The target is the FliG C-terminal domain-containing flagellar motor switch protein from Bacteriovoracales: MENNANAENGIFINGKAQIIEMLKFMTAKERATLLKNVRMRNPSLAKELYAESITFETIYSLDQVDLAQIIQFVKGPIMGVALKTAPAEFQRKMLQSCPREYAEEAYTYLTKNLGGNEERDVTRAQKRVSDTIVALNNRGRISL

The starting binder is an antibody Fv with heavy (HC) and light (LC) chains: VH: EVQLQESGPSLVKPSQTLSLTCSVTGDSSRKEAWSWIRKFPGNKLEYMGYISYDGDADYHPSLKSRISITRDTSKNQHYLQLSSVTTEDTATYYCANSELAYWGEGTLVTVSA VL: DIVLTQSPATLSVTPGDSVSLSCRASQSVGSNLHWYQQKSHESPRLLIKYAKQRVSGIPSRFSGSGSGTDFTLSINSVETEDFGMYFCQQEDLELSTFGGGTKLEIK

The predicted pose of the binder on its target:
Amino acid sequence: MENNANAENGIFINGKAQIIEMLKFMTAKERATLLKNVRMRNPSLAKELYAESITFETIYSLDQVDLAQIIQFVKGPIMGVALKTAPAEFQRKMLQSCPREYAEEAYTYLTKNLGGNEERDVTRAQKRVSDTIVALNNRGRISL
Amino acid sequence: EVQLQESGPSLVKPSQTLSLTCSVTGDSSRKEAWSWIRKFPGNKLEYMGYISYDGDADYHPSLKSRISITRDTSKNQHYLQLSSVTTEDTATYYCANSELAYWGEGTLVTVSA
Amino acid sequence: DIVLTQSPATLSVTPGDSVSLSCRASQSVGSNLHWYQQKSHESPRLLIKYAKQRVSGIPSRFSGSGSGTDFTLSINSVETEDFGMYFCQQEDLELSTFGGGTKLEIK
Repeated sequence: MENNANAENGIFINGKAQIIEMLKFMTAKERATLLKNVRMRNPSLAKELYAESITFETIYSLDQVDLAQIIQFVKGPIMGVALKTAPAEFQRKMLQSCPREYAEEAYTYLTKNLGGNEERDVTRAQKRVSDTIVALNNRGRISL
Repeated sequence: EVQLQESGPSLVKPSQTLSLTCSVTGDSSRKEAWSWIRKFPGNKLEYMGYISYDGDADYHPSLKSRISITRDTSKNQHYLQLSSVTTEDTATYYCANSELAYWGEGTLVTVSA
Repeated sequence: DIVLTQSPATLSVTPGDSVSLSCRASQSVGSNLHWYQQKSHESPRLLIKYAKQRVSGIPSRFSGSGSGTDFTLSINSVETEDFGMYFCQQEDLELSTFGGGTKLEIK
């Protein structure tokens, strides 16, 4: 009989996953302060935590110049799926900010019923967008 | 307008480390990442890697075990080091901005005994 | 890795001719395909970015077309200063690659 009692419960309290979740709810100033403090002790961990702290919702704060860079690296269908959970105001802003052909393609997938795995498909599409934001920032093509 | 200039030795012996400097001048109000590219005899171009404005670098997978890109922001310089060179590393080496819109003049490095 | 195949390897023309240079990607790159010119003893010069966008200062006789896997650089009425090497480049966030080049030479 495996005793799952007391010895293992403490291992998960201070894990990397808990820190990543905290970063998602922090203000930009709080997040920068935390990452600065982590960087003092472990630069590699701070870099990883920063990359993990970038979420799809980061796109809401980007200006039109930065959005134009993102659409060069995220295909219209993927952007359309990613936008399904975005506020209607941002959906309109995004589609009005891109070339007509791209916007039509994205809108087709934004409104398309994806069936039983829609939540998974949206999550994967949003991850593609957030990974693109991180990569473009690392290359100096956008500024966060 | 940004200007880039490569410098370093033109001849390196096999097994040594190739070391190059890129000096950046001109208007650089943007936070910029800087790239290294090389052109082999026979006109083959290879993207080697880049360094972000924060000092993080990323490299071509085939070079990852022996390449290092670093920077000194106070001097507006960034550096390429390529260890354990062979004659196959003979090429013209370029530095460039992240879009590859501004290139240095290039410097030929020959690896020969 | 994404392989870019440029054709022809060499293109011999007379000034005034119009030409098309081909670049084919081994898998779709969307519009992330750029064109460069390199003359002897010079650095590469960016001509066209994102398949179709001519860079400021590039003569209007240069144009780009295509998307996905098949791309074309067109030069209408080649001028003597246009002779040299032409490269395509795909911009992948993980790994960027270049084509093998097309040499444009005087006939």

The site centers on two target arginines. Helical Arg139 lies against HC Ala33 and HC Tyr50 and hydrogen-bonds to the CDR-L3 backbone, while Arg141, in the following loop, forms salt bridges with HC Glu99 and LC Glu91. Nearby, LC Leu93 covers target Phe73, Thr132 and Ala135. Numbering is sequential along each chain. All structures and outcomes here are computed rather than measured, so read each binding effect as a prediction.

## Round 1: LC Lys52→Ser

The binder bearing LC Lys52→Ser is predicted to stick about as well as the starting design, which remains the template (the best design so far). Neither side chain makes a lasting target contact from this CDR-L2 position, which probably explains the indifference.

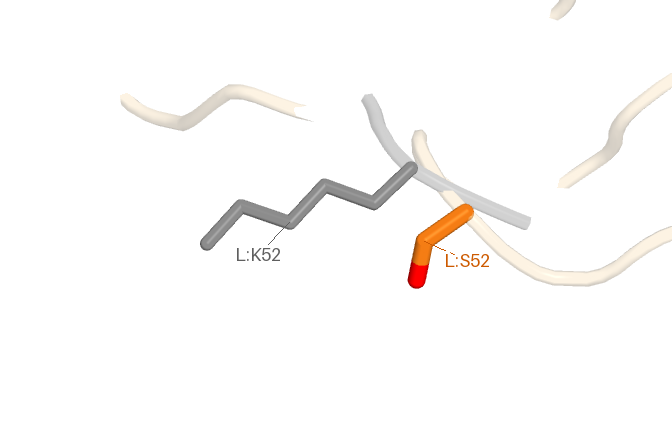
LC Lys52→Ser, with the old side chain gray and the new one orange; target residues, blue in close-ups, are too distant to appear here. Only one of the repeated predictions is pictured each time, with dashes for its possible hydrogen bonds; the text follows the consensus of the predictions, so the two can differ.

## Round 2: HC Arg30→Trp and Ala33→Leu

HC Arg30→Trp plus Ala33→Leu versus the template: far weaker predicted binding. In the template, HC Arg30 has no stable contact and HC Ala33 sits against target Arg139. Leucine may crowd that arginine, but the variant cannot be placed reliably, and the tryptophan could also be responsible.

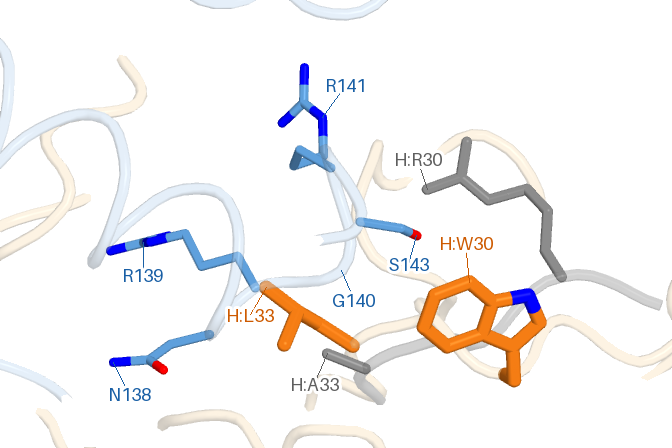
HC Arg30→Trp and Ala33→Leu, overlaid on the template's pose beside target Asn138, Arg139, Gly140, Arg141 and Ser143.

## Round 3: LC Glu91→Asp and Leu93→Asn

For the LC Glu91→Asp, Leu93→Asn variant, modeled binding deteriorates. Its pose is uncertain, so the old contacts are the only guide. A shorter acid may struggle to reach target Arg141, and polar asparagine seems a poor substitute for leucine over target Phe73, Thr132 and Ala135.

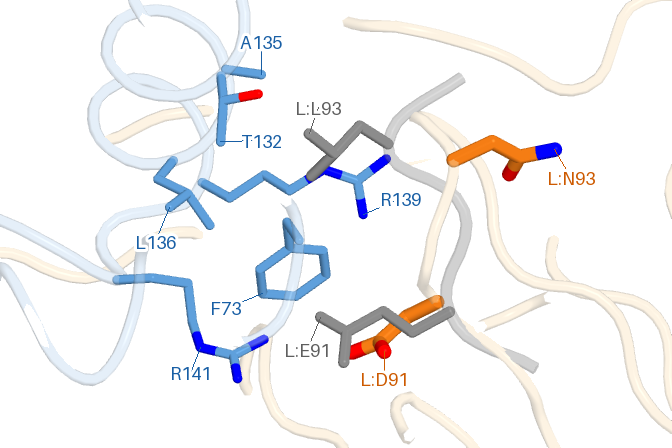
LC Glu91→Asp and Leu93→Asn, overlaid on the template's pose near target Phe73, Thr132, Ala135, Arg139 and Arg141.

## Round 4: HC Lys31→Tyr and Ser98→Asp

In the model, HC Lys31→Tyr with Ser98→Asp renders the binder less sticky. Beforehand, HC Lys31 grazes target Gly140 and HC Ser98 hydrogen-bonds to the target Arg139 backbone. Aspartate cannot donate a hydrogen bond as serine can, which might matter, but no dependable pose emerges to check this.

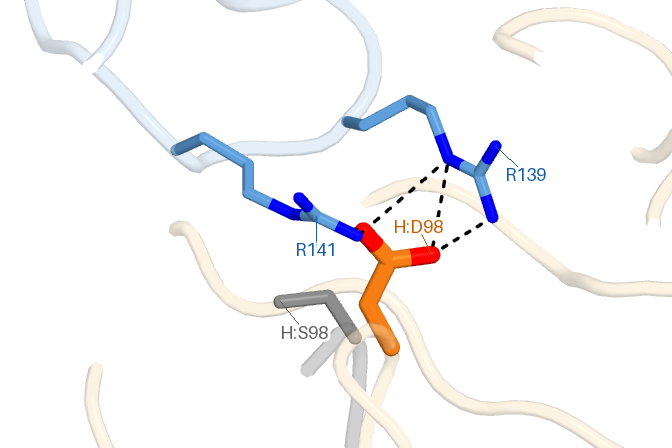
HC Ser98→Asp beside target Arg139 and Arg141.

## Round 5: HC Tyr53→His and Asp54→Leu

It seems from the prediction that the HC Tyr53→His, Asp54→Leu variant binds more strongly than the template. Where tyrosine only brushes target Asn137, histidine rests against it and hydrogen-bonds to its backbone. Leucine replaces an unengaged acid and lays a hydrophobic side chain on target Tyr50. Either could supply the gain, and both CDR-H2 changes enter the template.

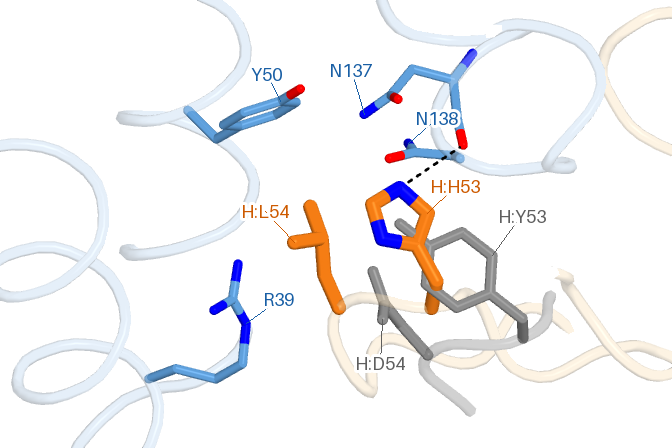
HC Tyr53→His and Asp54→Leu with target Arg39, Tyr50, Asn137 and Asn138.

## Round 6: LC Tyr50→Thr and Glu94→Asp

The binder bearing LC Tyr50→Thr and Glu94→Asp is expected to stick about as well as the template. Threonine gives up hydrogen bonds to target Gln69 and Arg141 and hardly reaches Gln72. Target Arg139 loses its bond to the LC 94 backbone and a salt bridge with LC Glu91. These losses leave the tie unexplained, and neither change is kept.

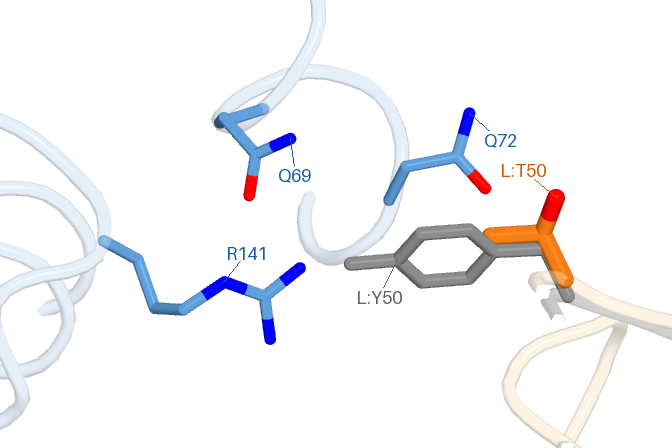
LC Tyr50→Thr near target Gln69, Gln72 and Arg141.

## Round 7: LC Gly30→Asp and Ser96→Ile

LC Gly30→Asp plus Ser96→Ile versus the template: stronger computed binding. Aspartate forms a salt bridge with target Lys75 where glycine has no partner. Isoleucine leans on target Arg139, which serine scarcely reaches, and HC Ser98 now meets target Gly140. Charge pairing and fuller packing are both plausible causes, and the pair is carried forward.

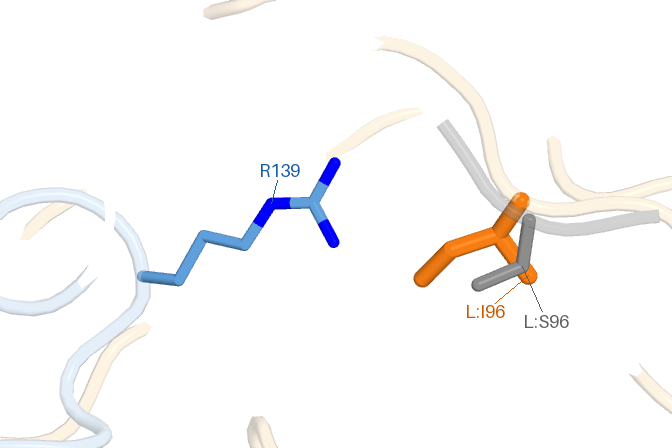
LC Ser96→Ile next to target Arg139.

## Round 8: HC Leu54→Asn and LC Asn32→Leu

For the HC Leu54→Asn, LC Asn32→Leu variant, predicted binding stays about the same. HC 54 loses its contact with target Tyr50 and its backbone bond to target Arg39, while HC Asp56 leaves target Lys47. LC 32 trades a hydrogen bond to the target Gln72 backbone for packing and still touches target Phe73. The effects may cancel or simply be small; the template stands.

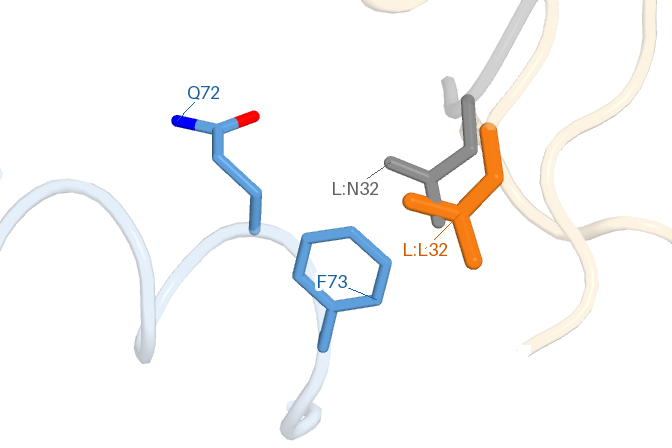
LC Asn32→Leu with target Gln72 and Phe73.

## Round 9: HC Ser52→Tyr

As modeled, HC Ser52→Tyr makes the binder far less sticky. Serine tucks against target Asn138, whereas tyrosine contacts and hydrogen-bonds to target Asn137. Meanwhile, the HC Leu54 backbone bond to target Arg39 and the HC Glu99 salt bridge to target Arg141 disappear. The bulky ring probably shifts the interface, costing more than its new bond earns.

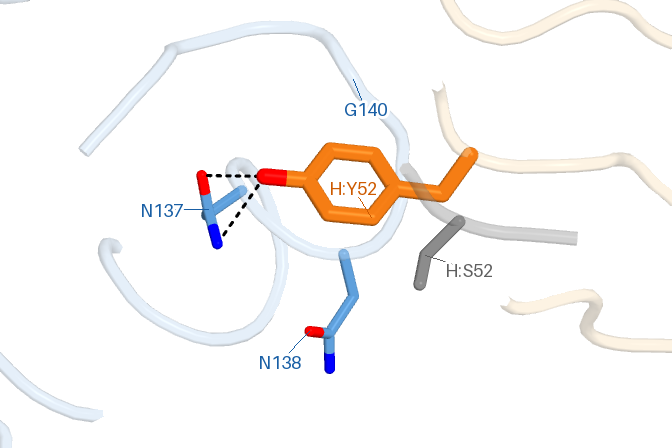
HC Ser52→Tyr beside target Asn137, Asn138 and Gly140.

## Round 10: LC Ile96→Leu

The LC Ile96→Leu variant appears in the model to bind more strongly, and becomes the template. Both isomers lie against target Arg139, so the contacts don't explain the gain. Branching farther from the backbone may simply fit better.

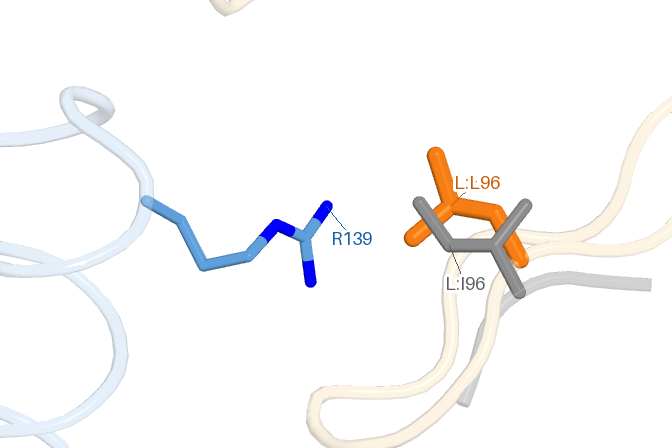
LC Ile96→Leu alongside target Arg139.

## Round 11: HC Arg30→Lys and LC Ser31→Lys

The binder bearing HC Arg30→Lys and LC Ser31→Lys is predicted to stick worse than the template. By now HC Arg30 hydrogen-bonds to the backbone of target Gly140 and Arg141, and LC Ser31 skims target Gln72. Neither lysine holds a contact. HC Ser98 also lets go of target Gly140, and LC Tyr50 of target Gln69. Lysine may fail to mimic arginine's forked donor group, though the changes aren't separated.

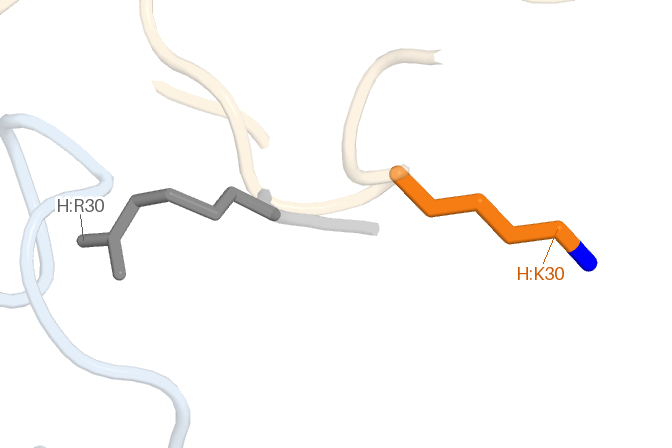
HC Arg30→Lys, with the old binder overlaid on the new pose and no target residue near enough to draw.

## Round 12: HC Tyr50→Glu and Gly55→Glu

HC Tyr50→Glu plus Gly55→Glu versus the template: far weaker in the prediction, with no trustworthy pose. An acid near target Arg139 sounds attractive, but it replaces a ring that supports both that residue and target Asn138. HC Gly55 has no regular target contact, yet its flexibility might matter for the loop's shape.

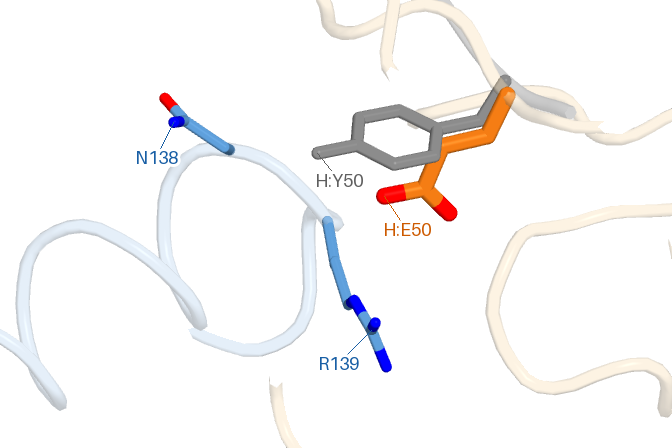
HC Tyr50→Glu near target Asn138 and Arg139.

## Round 13: HC Leu54→Phe and LC Lys52→Ser

For the HC Leu54→Phe, LC Lys52→Ser variant, computed binding deteriorates sharply. The LC change alone is neutral in round 1, on an earlier template, so suspicion falls on phenylalanine. Its rigid ring may not fit where leucine meets target Tyr50, although the pose is too uncertain to confirm that.

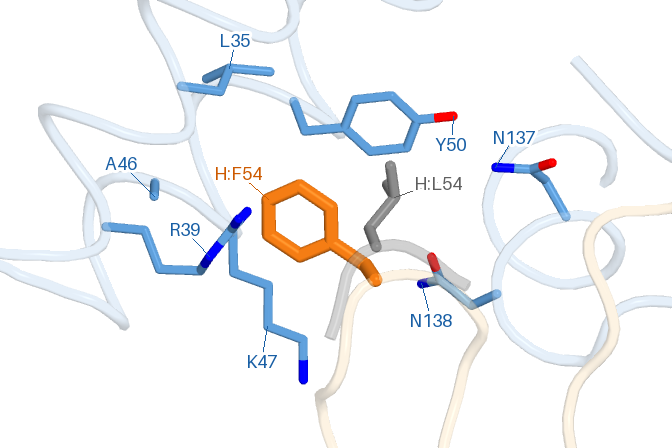
HC Leu54→Phe among target Leu35, Arg39, Ala46, Lys47, Tyr50, Asn137 and Asn138.

## Round 14: HC Tyr50→Arg

In the calculation, HC Tyr50→Arg leaves the binder far less sticky. Arginine still touches target Arg139 but puts like charges together and loses the packing on target Asn138. HC Arg30 also loses its bond to target Gly140. Repulsion probably contributes, and since the glutamate-containing variant fares badly too, the ring itself may matter.

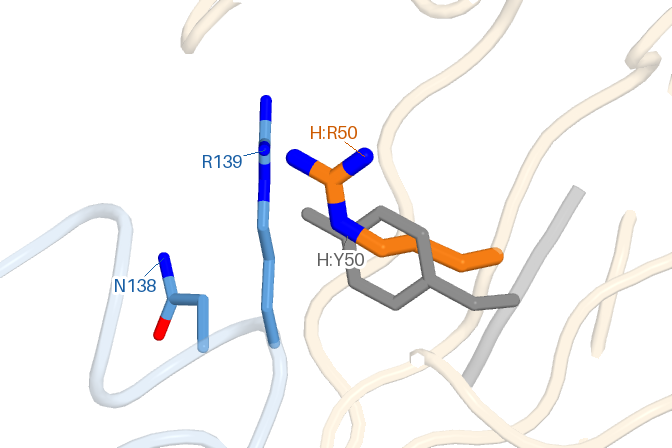
HC Tyr50→Arg with target Asn138 and Arg139.

## Round 15: LC Tyr50→Phe

The prediction suggests that the LC Tyr50→Phe variant binds more strongly than the template, and it is adopted. Removing the hydroxyl sacrifices hydrogen bonds to target Gln69 and Arg141, but the ring now lies against target Phe73 and Arg141 as well as Gln72. LC Glu91 gains packing with target Arg141, and HC Lys31 with target Ser143. Bonds from HC Lys31 and Ser98 to the target backbone at Leu144 and Gly140, respectively, are lost. Closer packing apparently outweighs the missing hydrogen bonds.

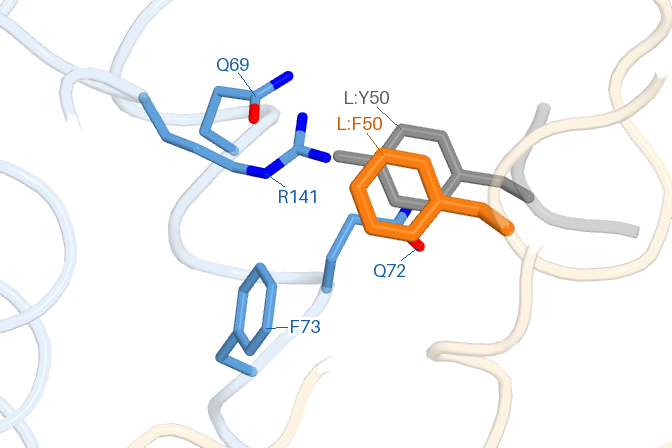
LC Tyr50→Phe beside target Gln69, Gln72, Phe73 and Arg141.

## Round 16: LC Asp92→Thr

The binder bearing LC Asp92→Thr is expected to stick about as well as the template, which is retained. This position bonds to target Arg139 through its backbone, probably explaining the tolerance. LC Glu94 gains a similar bond, while LC Leu93 slips off target Ala135 and LC Leu96 off target Arg139.

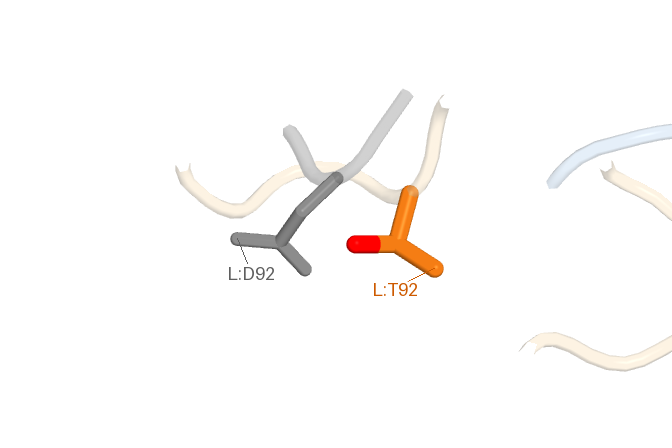
LC Asp92→Thr, with no target residue close enough to show.

## The resulting design

The best design comes from round 15 and is predicted to bind far better than the start. It carries HC Tyr53→His and Asp54→Leu, plus LC Gly30→Asp, Tyr50→Phe and Ser96→Leu.

Its sequence is: VH: EVQLQESGPSLVKPSQTLSLTCSVTGDSSRKEAWSWIRKFPGNKLEYMGYISHLGDADYHPSLKSRISITRDTSKNQHYLQLSSVTTEDTATYYCANSELAYWGEGTLVTVSA VL: DIVLTQSPATLSVTPGDSVSLSCRASQSVDSNLHWYQQKSHESPRLLIKFAKQRVSGIPSRFSGSGSGTDFTLSINSVETEDFGMYFCQQEDLELLTFGGGTKLEIK

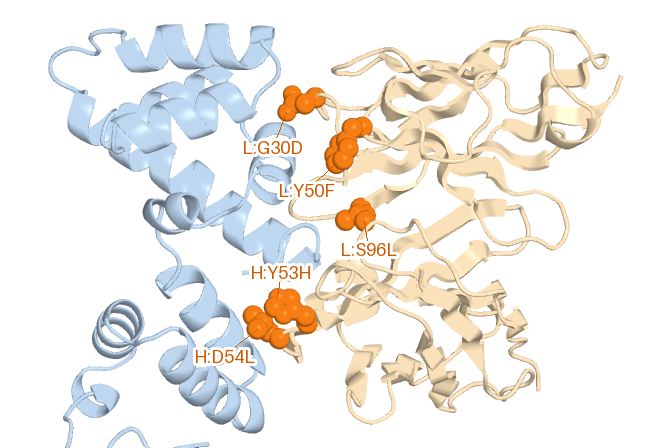
The whole final complex, with the target pale blue, the binder pale orange and side chains that differ from the start as orange spheres.

The predictions favor surrounding target Arg139 and Arg141 with both acids and snug packing. LC Glu91 and HC Glu99 supply the charge, while HC Ala33, HC Tyr50, LC Phe50 and LC Leu96 supply nonpolar surface. LC Leu93 covers the patch around target Phe73 and, like LC 92, offers its backbone to target Arg139.

Farther out, they favor HC His53 at target Asn137, HC Leu54 at target Tyr50 and LC Asp30 opposite target Lys75, though none is tested alone.

They argue most clearly against a bulky ring at HC 52 and arginine at HC 50. Paired changes also suggest avoiding an acid at HC 50 or 98, extra bulk at HC 33 or 54, and replacement of HC Arg30, LC Glu91 or LC Leu93.